Client: The target is a cysteine-rich secretory protein family protein from the bacterium Variovorax sp. 770b2, and the stretch shown may be only one domain of it.
Target sequence: MAPIAPVAPAAPAVAPATPPATSSTDLPKTAFQQEALDAHNKARAEEGKGLSSLKWSAKLQTDAQAWADQCAFSHQVPAGEGQNLFATSKPTATASEAVHDWMTEKAGYTYGAAGGTCVPGKMCGHYTQVIWQDTTEVGCAVKTCETMKDGISPGTILVCNYSPAGNFIGRPPYRAQ
The binder is a 65-residue minibinder.
Starting binder sequence: MEKLVKKILKNFNFDGDDFKEQVKDIMEEEKLSKKERRELMEMLKKGFKKIGFPMPDEYIEEILK

Here is the predicted structure of the unmutated complex.
Amino acid sequence: MAPIAPVAPAAPAVAPATPPATSSTDLPKTAFQQEALDAHNKARAEEGKGLSSLKWSAKLQTDAQAWADQCAFSHQVPAGEGQNLFATSKPTATASEAVHDWMTEKAGYTYGAAGGTCVPGKMCGHYTQVIWQDTTEVGCAVKTCETMKDGISPGTILVCNYSPAGNFIGRPPYRAQ
Amino acid sequence: MEKLVKKILKNFNFDGDDFKEQVKDIMEEEKLSKKERRELMEMLKKGFKKIGFPMPDEYIEEILK
Repeated sequence: MAPIAPVAPAAPAVAPATPPATSSTDLPKTAFQQEALDAHNKARAEEGKGLSSLKWSAKLQTDAQAWADQCAFSHQVPAGEGQNLFATSKPTATASEAVHDWMTEKAGYTYGAAGGTCVPGKMCGHYTQVIWQDTTEVGCAVKTCETMKDGISPGTILVCNYSPAGNFIGRPPYRAQ
Repeated sequence: MEKLVKKILKNFNFDGDDFKEQVKDIMEEEKLSKKERRELMEMLKKGFKKIGFPMPDEYIEEILK
């Protein structure tokens, strides 16, 4: 049976093992969620523009998961949220590879006070959302999809939602220093 | 009106000054009334939101003035 020896309490008994289900603000709960937050904040720090670190949002994660679960490679967000999508034919996707892919768009982007420019035929909007100065929160989800509407089937979709939304037309992603 | 919206969305190049000039030129070329100009901007706001580019209200008002 259990040892008789006295055992000091290892940790406070009142600390929850997981946050309450009703919490709207929190730390990442999974390795994937922690990786997503870390990848965003690494990219933001490396930009060299004094961008703040994002905080994790359970609400944004819930919104991102609800959309990822639809297995549709298209945008749908609640009012005031921004969104980035990543898809792969692989049965899994990491947050690091998604953020890396989005950050490759920097090569086609030229900063400008009225929003900048993007090389014709290229995408830049994932990059500008990742580094959007006034965005303060992120939440991400991933879903393996047997069938993906408007995307690769089978495949995996990774969705990140942001608040406040970035990519406002006519505004730069960060203010010039 | 829907055809104008689709054309403008297709030609968007991130540059907010170029976008503003393009929209104003189209409004002049099509001889849009004040009411029609506001309708166009509301349709553009909805269309751009669907592709991940929200349009600030002050930006809309600057185009309409």
Which part of the target does the binder cover?

Consultant: Mostly loops. One patch is the target's A165 to R171, with I169 at its centre. The other is the target's A114 to C118, together with Y109, C124, G125 and T128; the target's H75 and V77 lie at the edge. In the starting model, the binder's F12, F19, F48, F53, M55 and Y59 all pack against the target's I169. The binder's F14 fills the second patch, touching Y109, T117, C118, C124 and G125. Around these greasy contacts sit polar ones: the backbones of the binder's D15 and G16 hydrogen bond with those of the target's G116 and A114, and the binder's E58 forms a salt bridge with the target's R171.

Client: How firm is all this?

Consultant: Everything said here about binding, the structures and the outcomes alike, comes from computation, and none of it has been measured. The starting design serves as the current lead, and each mutant is compared with the lead of the moment.

Client: Take E58F, on helix 4. Compared with the current lead, does this mutant have improved binding to the target?

Consultant: No, predicted binding declines sharply, and the lead stays as it is. E58 pairs its negative charge with the target's positively charged R171. Phenylalanine has no charge to offer, which probably contributes to the drop. The model finds no reliable placement for this mutant, so there are no new contacts to read.

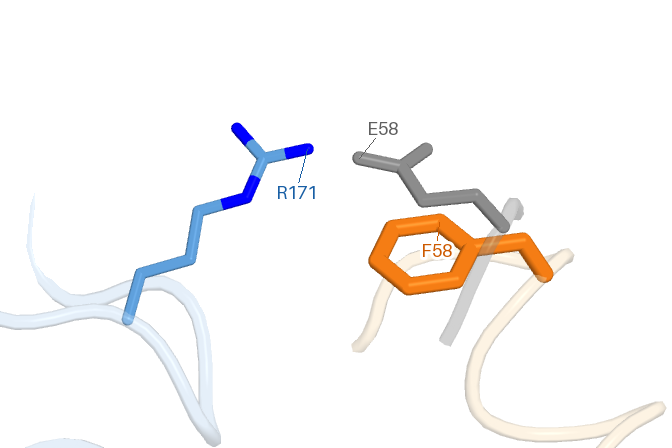
Close-up of E58F, with the old side chain in gray, the new one in orange and the target's R171 in blue. Here and below, any dashes link polar atoms that lie close in one sampled model; the discussion ignores those that don't recur across predictions.

Client: Next is M55V, in the loop before helix 4. Does the binder bind the target better with this swap?

Consultant: No, worse, according to the prediction, though not drastically. The lead keeps M55, which packs on the target's I169. V55 hardly reaches that residue, probably because valine is shorter. Other contacts shift too: P56 now meets I169 and F14 gains a backbone hydrogen bond with the target's G170, while F14 loses T117 and D17 loses A114.

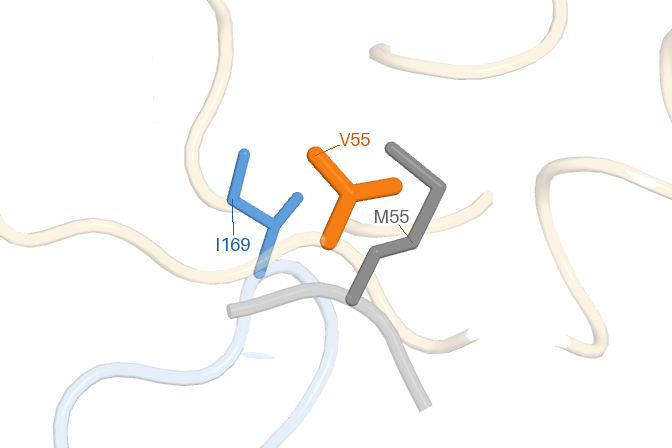
Close-up of M55V beside the target's I169.

Client: Now D15E, in the loop leading into helix 2. After this swap, does the binder bind the target more or less avidly?

Consultant: Much less avidly, the prediction says, so D15 remains in the lead. D15 packs on the target's T117 and shares a backbone hydrogen bond with G116. Glutamate carries the same charge, so a lost charge can't be the cause; its extra length may be what this spot tolerates poorly. No trustworthy pose emerges to show where E15 would go.

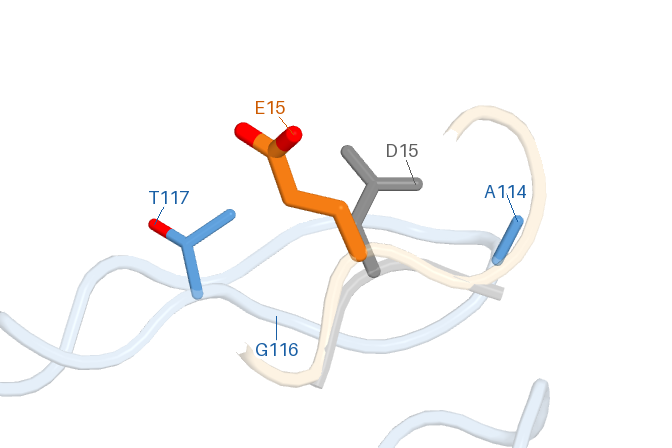
Close-up of D15E near the target's A114, G116 and T117.

Client: Judge the N13Y mutant, in the same loop: does binding to the target drop?

Consultant: Yes, it is predicted to drop a long way, and the lead keeps N13. The original asparagine only grazes the target's G116, T117 and C118, so little direct contact is at stake. Tyrosine is much bulkier, and that may disturb the loop, but with no dependable pose the contacts can't confirm it.

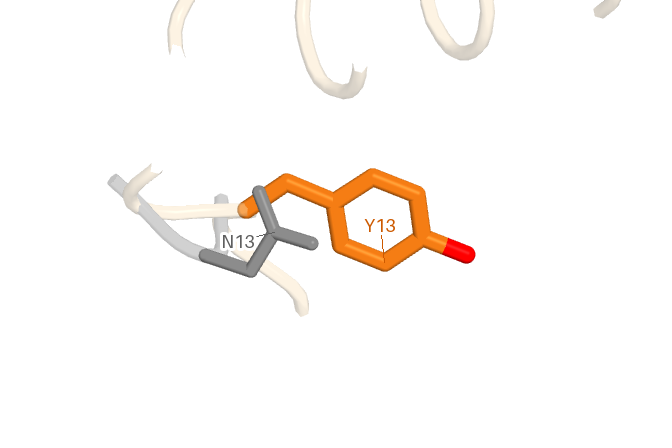
Close-up of N13Y, where no target residue is close enough to be drawn.

Client: What about Y59R, on helix 4? Is binding improved relative to the current lead?

Consultant: No, it is predicted to be far weaker, and the swap is dropped. Y59 packs on the target's I169 and G170. Arginine brings a positive charge to a place where the target offers a greasy side chain, a likely reason for the loss. The modelled complex is too uncertain to give R59 any contacts.

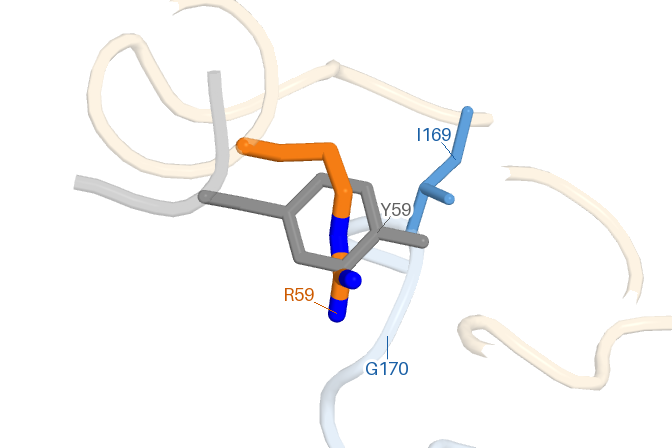
Close-up of Y59R beside the target's I169 and G170.

Client: And F12M, in the loop before helix 2: does the binder bind better with it?

Consultant: No, much worse, by prediction, so F12 stays in the lead. F12 packs on the target's I169. Methionine is also greasy but has no aromatic ring, which hints that the ring matters here. Again the model can't place the mutant with confidence.

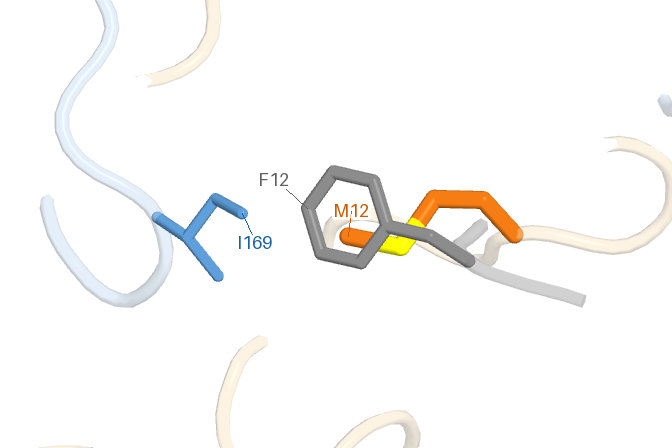
Close-up of F12M beside the target's I169.

Client: With F14T, in that same loop, does the binder hold the target more or less avidly?

Consultant: Less avidly, it is predicted, by a clear but not extreme margin; the lead keeps F14. The phenylalanine packs on five target residues: Y109, T117, C118, C124 and G125. T14 only brushes G116 and T117, as might be expected of a small side chain with no ring. D15 also loses its backbone hydrogen bond with G116. New contacts from G52 to the target's N167, and from F53 to M123 and G125, don't make up for this.

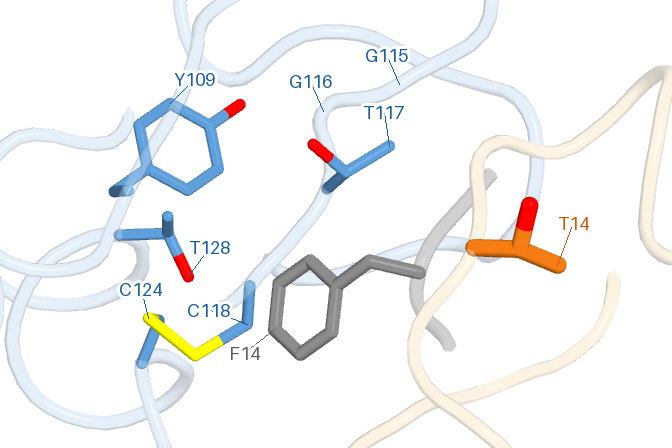
Close-up of F14T among the target's Y109, G115, G116, T117, C118, C124 and T128.

Client: Judge F14I at the same position: does binding drop?

Consultant: Yes, and the predicted drop is large, so F14 remains. I14 still packs on the target's Y109, T117 and C118, and adds G116, but it loses C124 and G125. Like threonine, isoleucine lacks the aromatic ring, which may be what the pocket misses. Why the greasier isoleucine ranks below threonine isn't clear from the contacts.

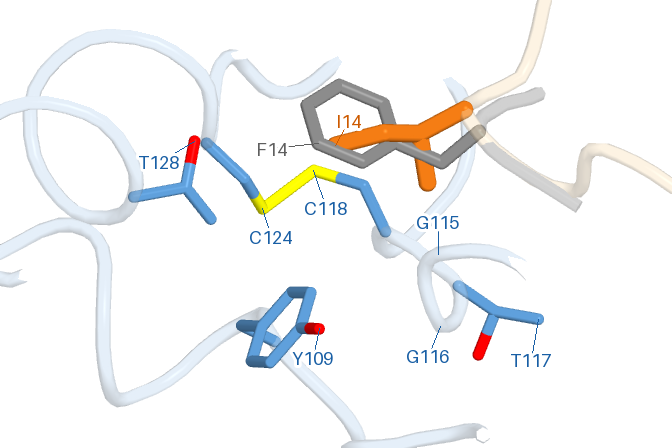
Close-up of F14I among the target's Y109, G115, G116, T117, C118, C124 and T128.

Client: Back to position 12, with F12I. Does this mutant improve on the current lead?

Consultant: No, its predicted binding is far poorer, and F12 stays. The phenylalanine's partner is the target's I169. Isoleucine is greasy but not aromatic, just as methionine is, so both swaps fit the idea that a ring is wanted. Here too, no pose is solid enough to interpret.

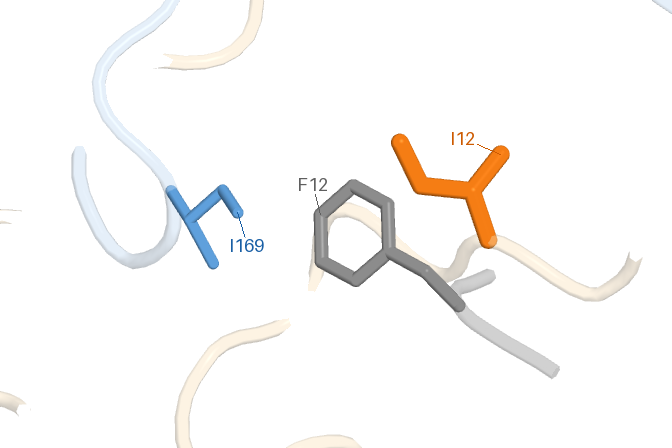
Close-up of F12I beside the target's I169.

Client: Position 13 again, this time N13P. Does the binder bind the target better?

Consultant: Yes, much better, in the prediction. N13P becomes the current lead and is carried forward. The contacts don't explain the size of the gain: N13 barely meets the target, P13 has no steady contact with it, and the only addition is F53 packing on the target's G125. Proline does restrict a protein's backbone, so a steadier loop is possible, but that is a guess.

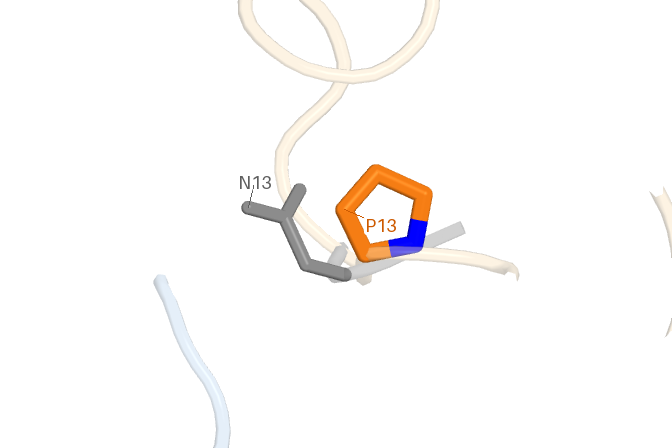
Close-up of N13P, where no target residue is close enough to be drawn.

Client: On the lead that now carries N13P, take P54I, in the loop after helix 3. Is binding more or less avid?

Consultant: More avid, by a plain margin, as predicted. P54I joins N13P in the current lead. P54 packs on the target's N167 and F168 and has a backbone hydrogen bond with I169. I54 keeps that bond and the packing on F168, and its backbone also bonds with N167. The neighbouring G52 gains a backbone hydrogen bond to N167 as well. These added bonds may account for the gain, even though F19 loses its contact with I169.

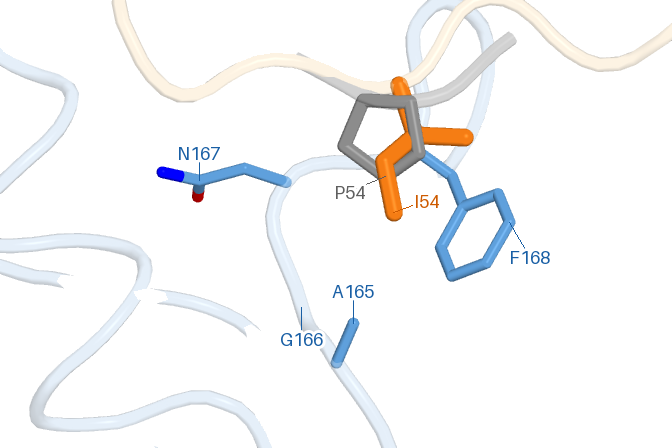
Close-up of P54I near the target's A165, G166, N167 and F168.

Client: Judge F53Y, in that same loop: does binding to the target drop?

Consultant: Yes, a plain drop is predicted, and the lead keeps F53. Y53 still packs on the target's N167 and I169, and it gains both packing on G125 and a side-chain hydrogen bond to that residue's backbone. F14, however, loses its own contact with G125. The added polar group may suit this greasy spot poorly, so one more hydrogen bond doesn't guarantee a better binder.

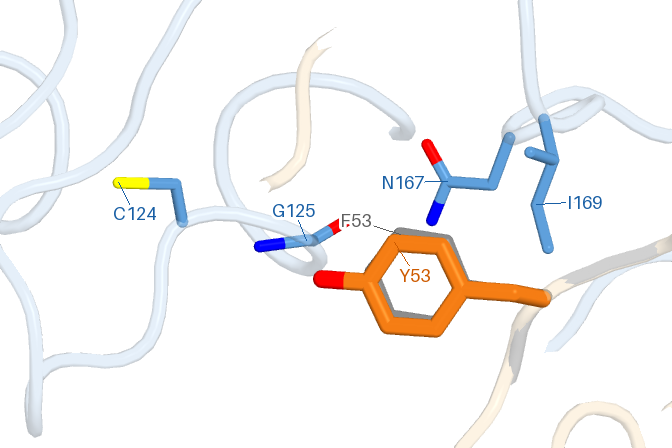
Close-up of F53Y near the target's C124, G125, N167 and I169.

Client: Then G16L, at the start of helix 2. How does it compare with the current lead?

Consultant: It is no improvement; predicted binding falls heavily, and G16 stays. The glycine's backbone hydrogen bonds with that of the target's A114. L16 loses this bond and packs on the target's G170 instead, probably because its bulk doesn't fit where glycine did. D17 also lets go of A114, and E58 loses its salt bridge with R171. Y59 gains a side-chain hydrogen bond to the backbone of I169, which doesn't offset the losses.

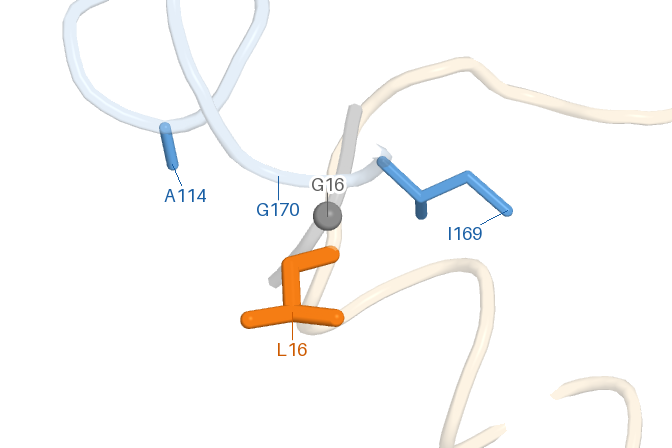
Close-up of G16L near the target's A114, I169 and G170.

Client: Does the binder do better with Y59L?

Consultant: No, about the same, by prediction, so the lead keeps Y59. Both tyrosine and leucine pack on the target's I169. Leucine is greasy without being aromatic, which suggests that this position needs a greasy surface more than a ring. Nearby, F19 regains contact with I169 while M55 loses it.

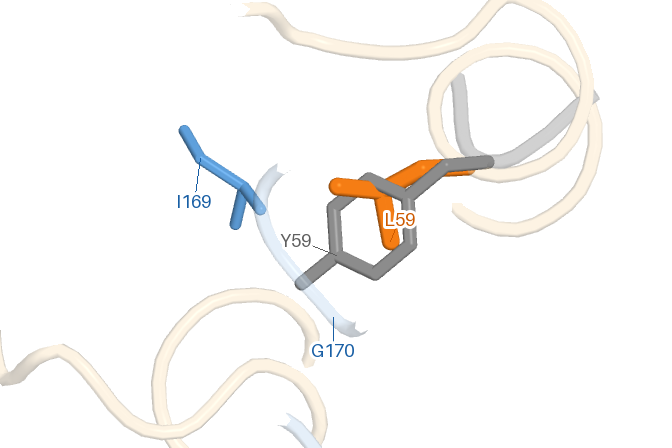
Close-up of Y59L beside the target's I169 and G170.

Client: After F14E, is the binder more or less avid?

Consultant: Far less avid, the prediction says, and F14 is kept. In the current lead F14 packs on the target's Y109, T117, C118, C124, G125 and T128. E14 leaves them all and packs on P120, and G16 loses its backbone hydrogen bond with A114. A negative charge is probably a poor substitute for an aromatic ring in this pocket.

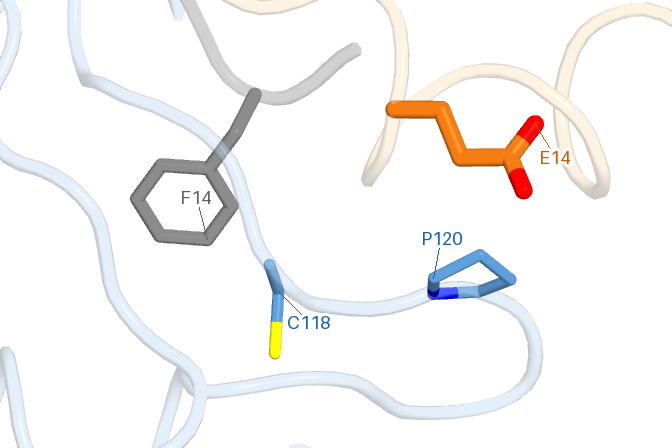
Close-up of F14E near the target's C118 and P120, with the old binder laid onto the new pose.

Client: Judge I51E, at the end of helix 3: does binding drop?

Consultant: No, it is predicted to hold steady, and the lead keeps I51. Both isoleucine and glutamate only skim the target's H75, so the new charge probably has little to upset. G52 loses its backbone hydrogen bond to N167 at no visible cost, so that bond doesn't look essential.

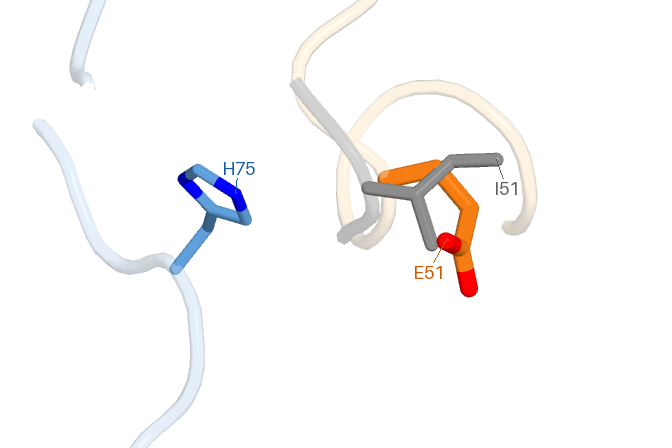
Close-up of I51E near the target's H75.

Client: Which design is the overall best?

Consultant: The one carrying N13P/P54I, predicted to bind far better than the starting design.
Final binder sequence: MEKLVKKILKNFPFDGDDFKEQVKDIMEEEKLSKKERRELMEMLKKGFKKIGFIMPDEYIEEILK

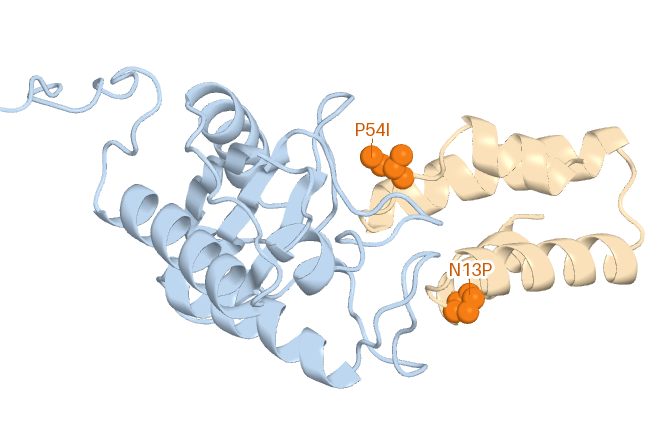
The whole final complex, with the target in pale blue, the binder in pale orange and the side chains that differ from the start as orange spheres.

Client: So what does this target want from a binder?

Consultant: The predictions favor a greasy cluster around the target's I169. At position 12 they favor phenylalanine over methionine or isoleucine, and at 53 phenylalanine over tyrosine. Position 55 favors methionine over the shorter valine. Position 59 accepts tyrosine or leucine but not arginine. F48 also packs there, though no swap tests it.

The pocket lined by the target's Y109, T117, C118, C124, G125 and T128 favors phenylalanine at position 14; threonine, isoleucine and glutamate all rank lower.

Beside it, the predictions favor keeping D15 and G16, whose backbones bond with the target's G116 and A114. Even a slightly longer acid at 15, or a bulky side chain at 16, is best avoided. At position 58, a negative charge facing the target's R171 is favored over a phenylalanine, on the strength of one swap.

Finally, direct contact isn't everything. Position 13 hardly meets the target, yet proline is strongly favored there and tyrosine strongly disfavored, for reasons the contacts don't show. At 54, isoleucine is favored over proline, perhaps through its backbone bonds. Position 51, at the rim, seems tolerant.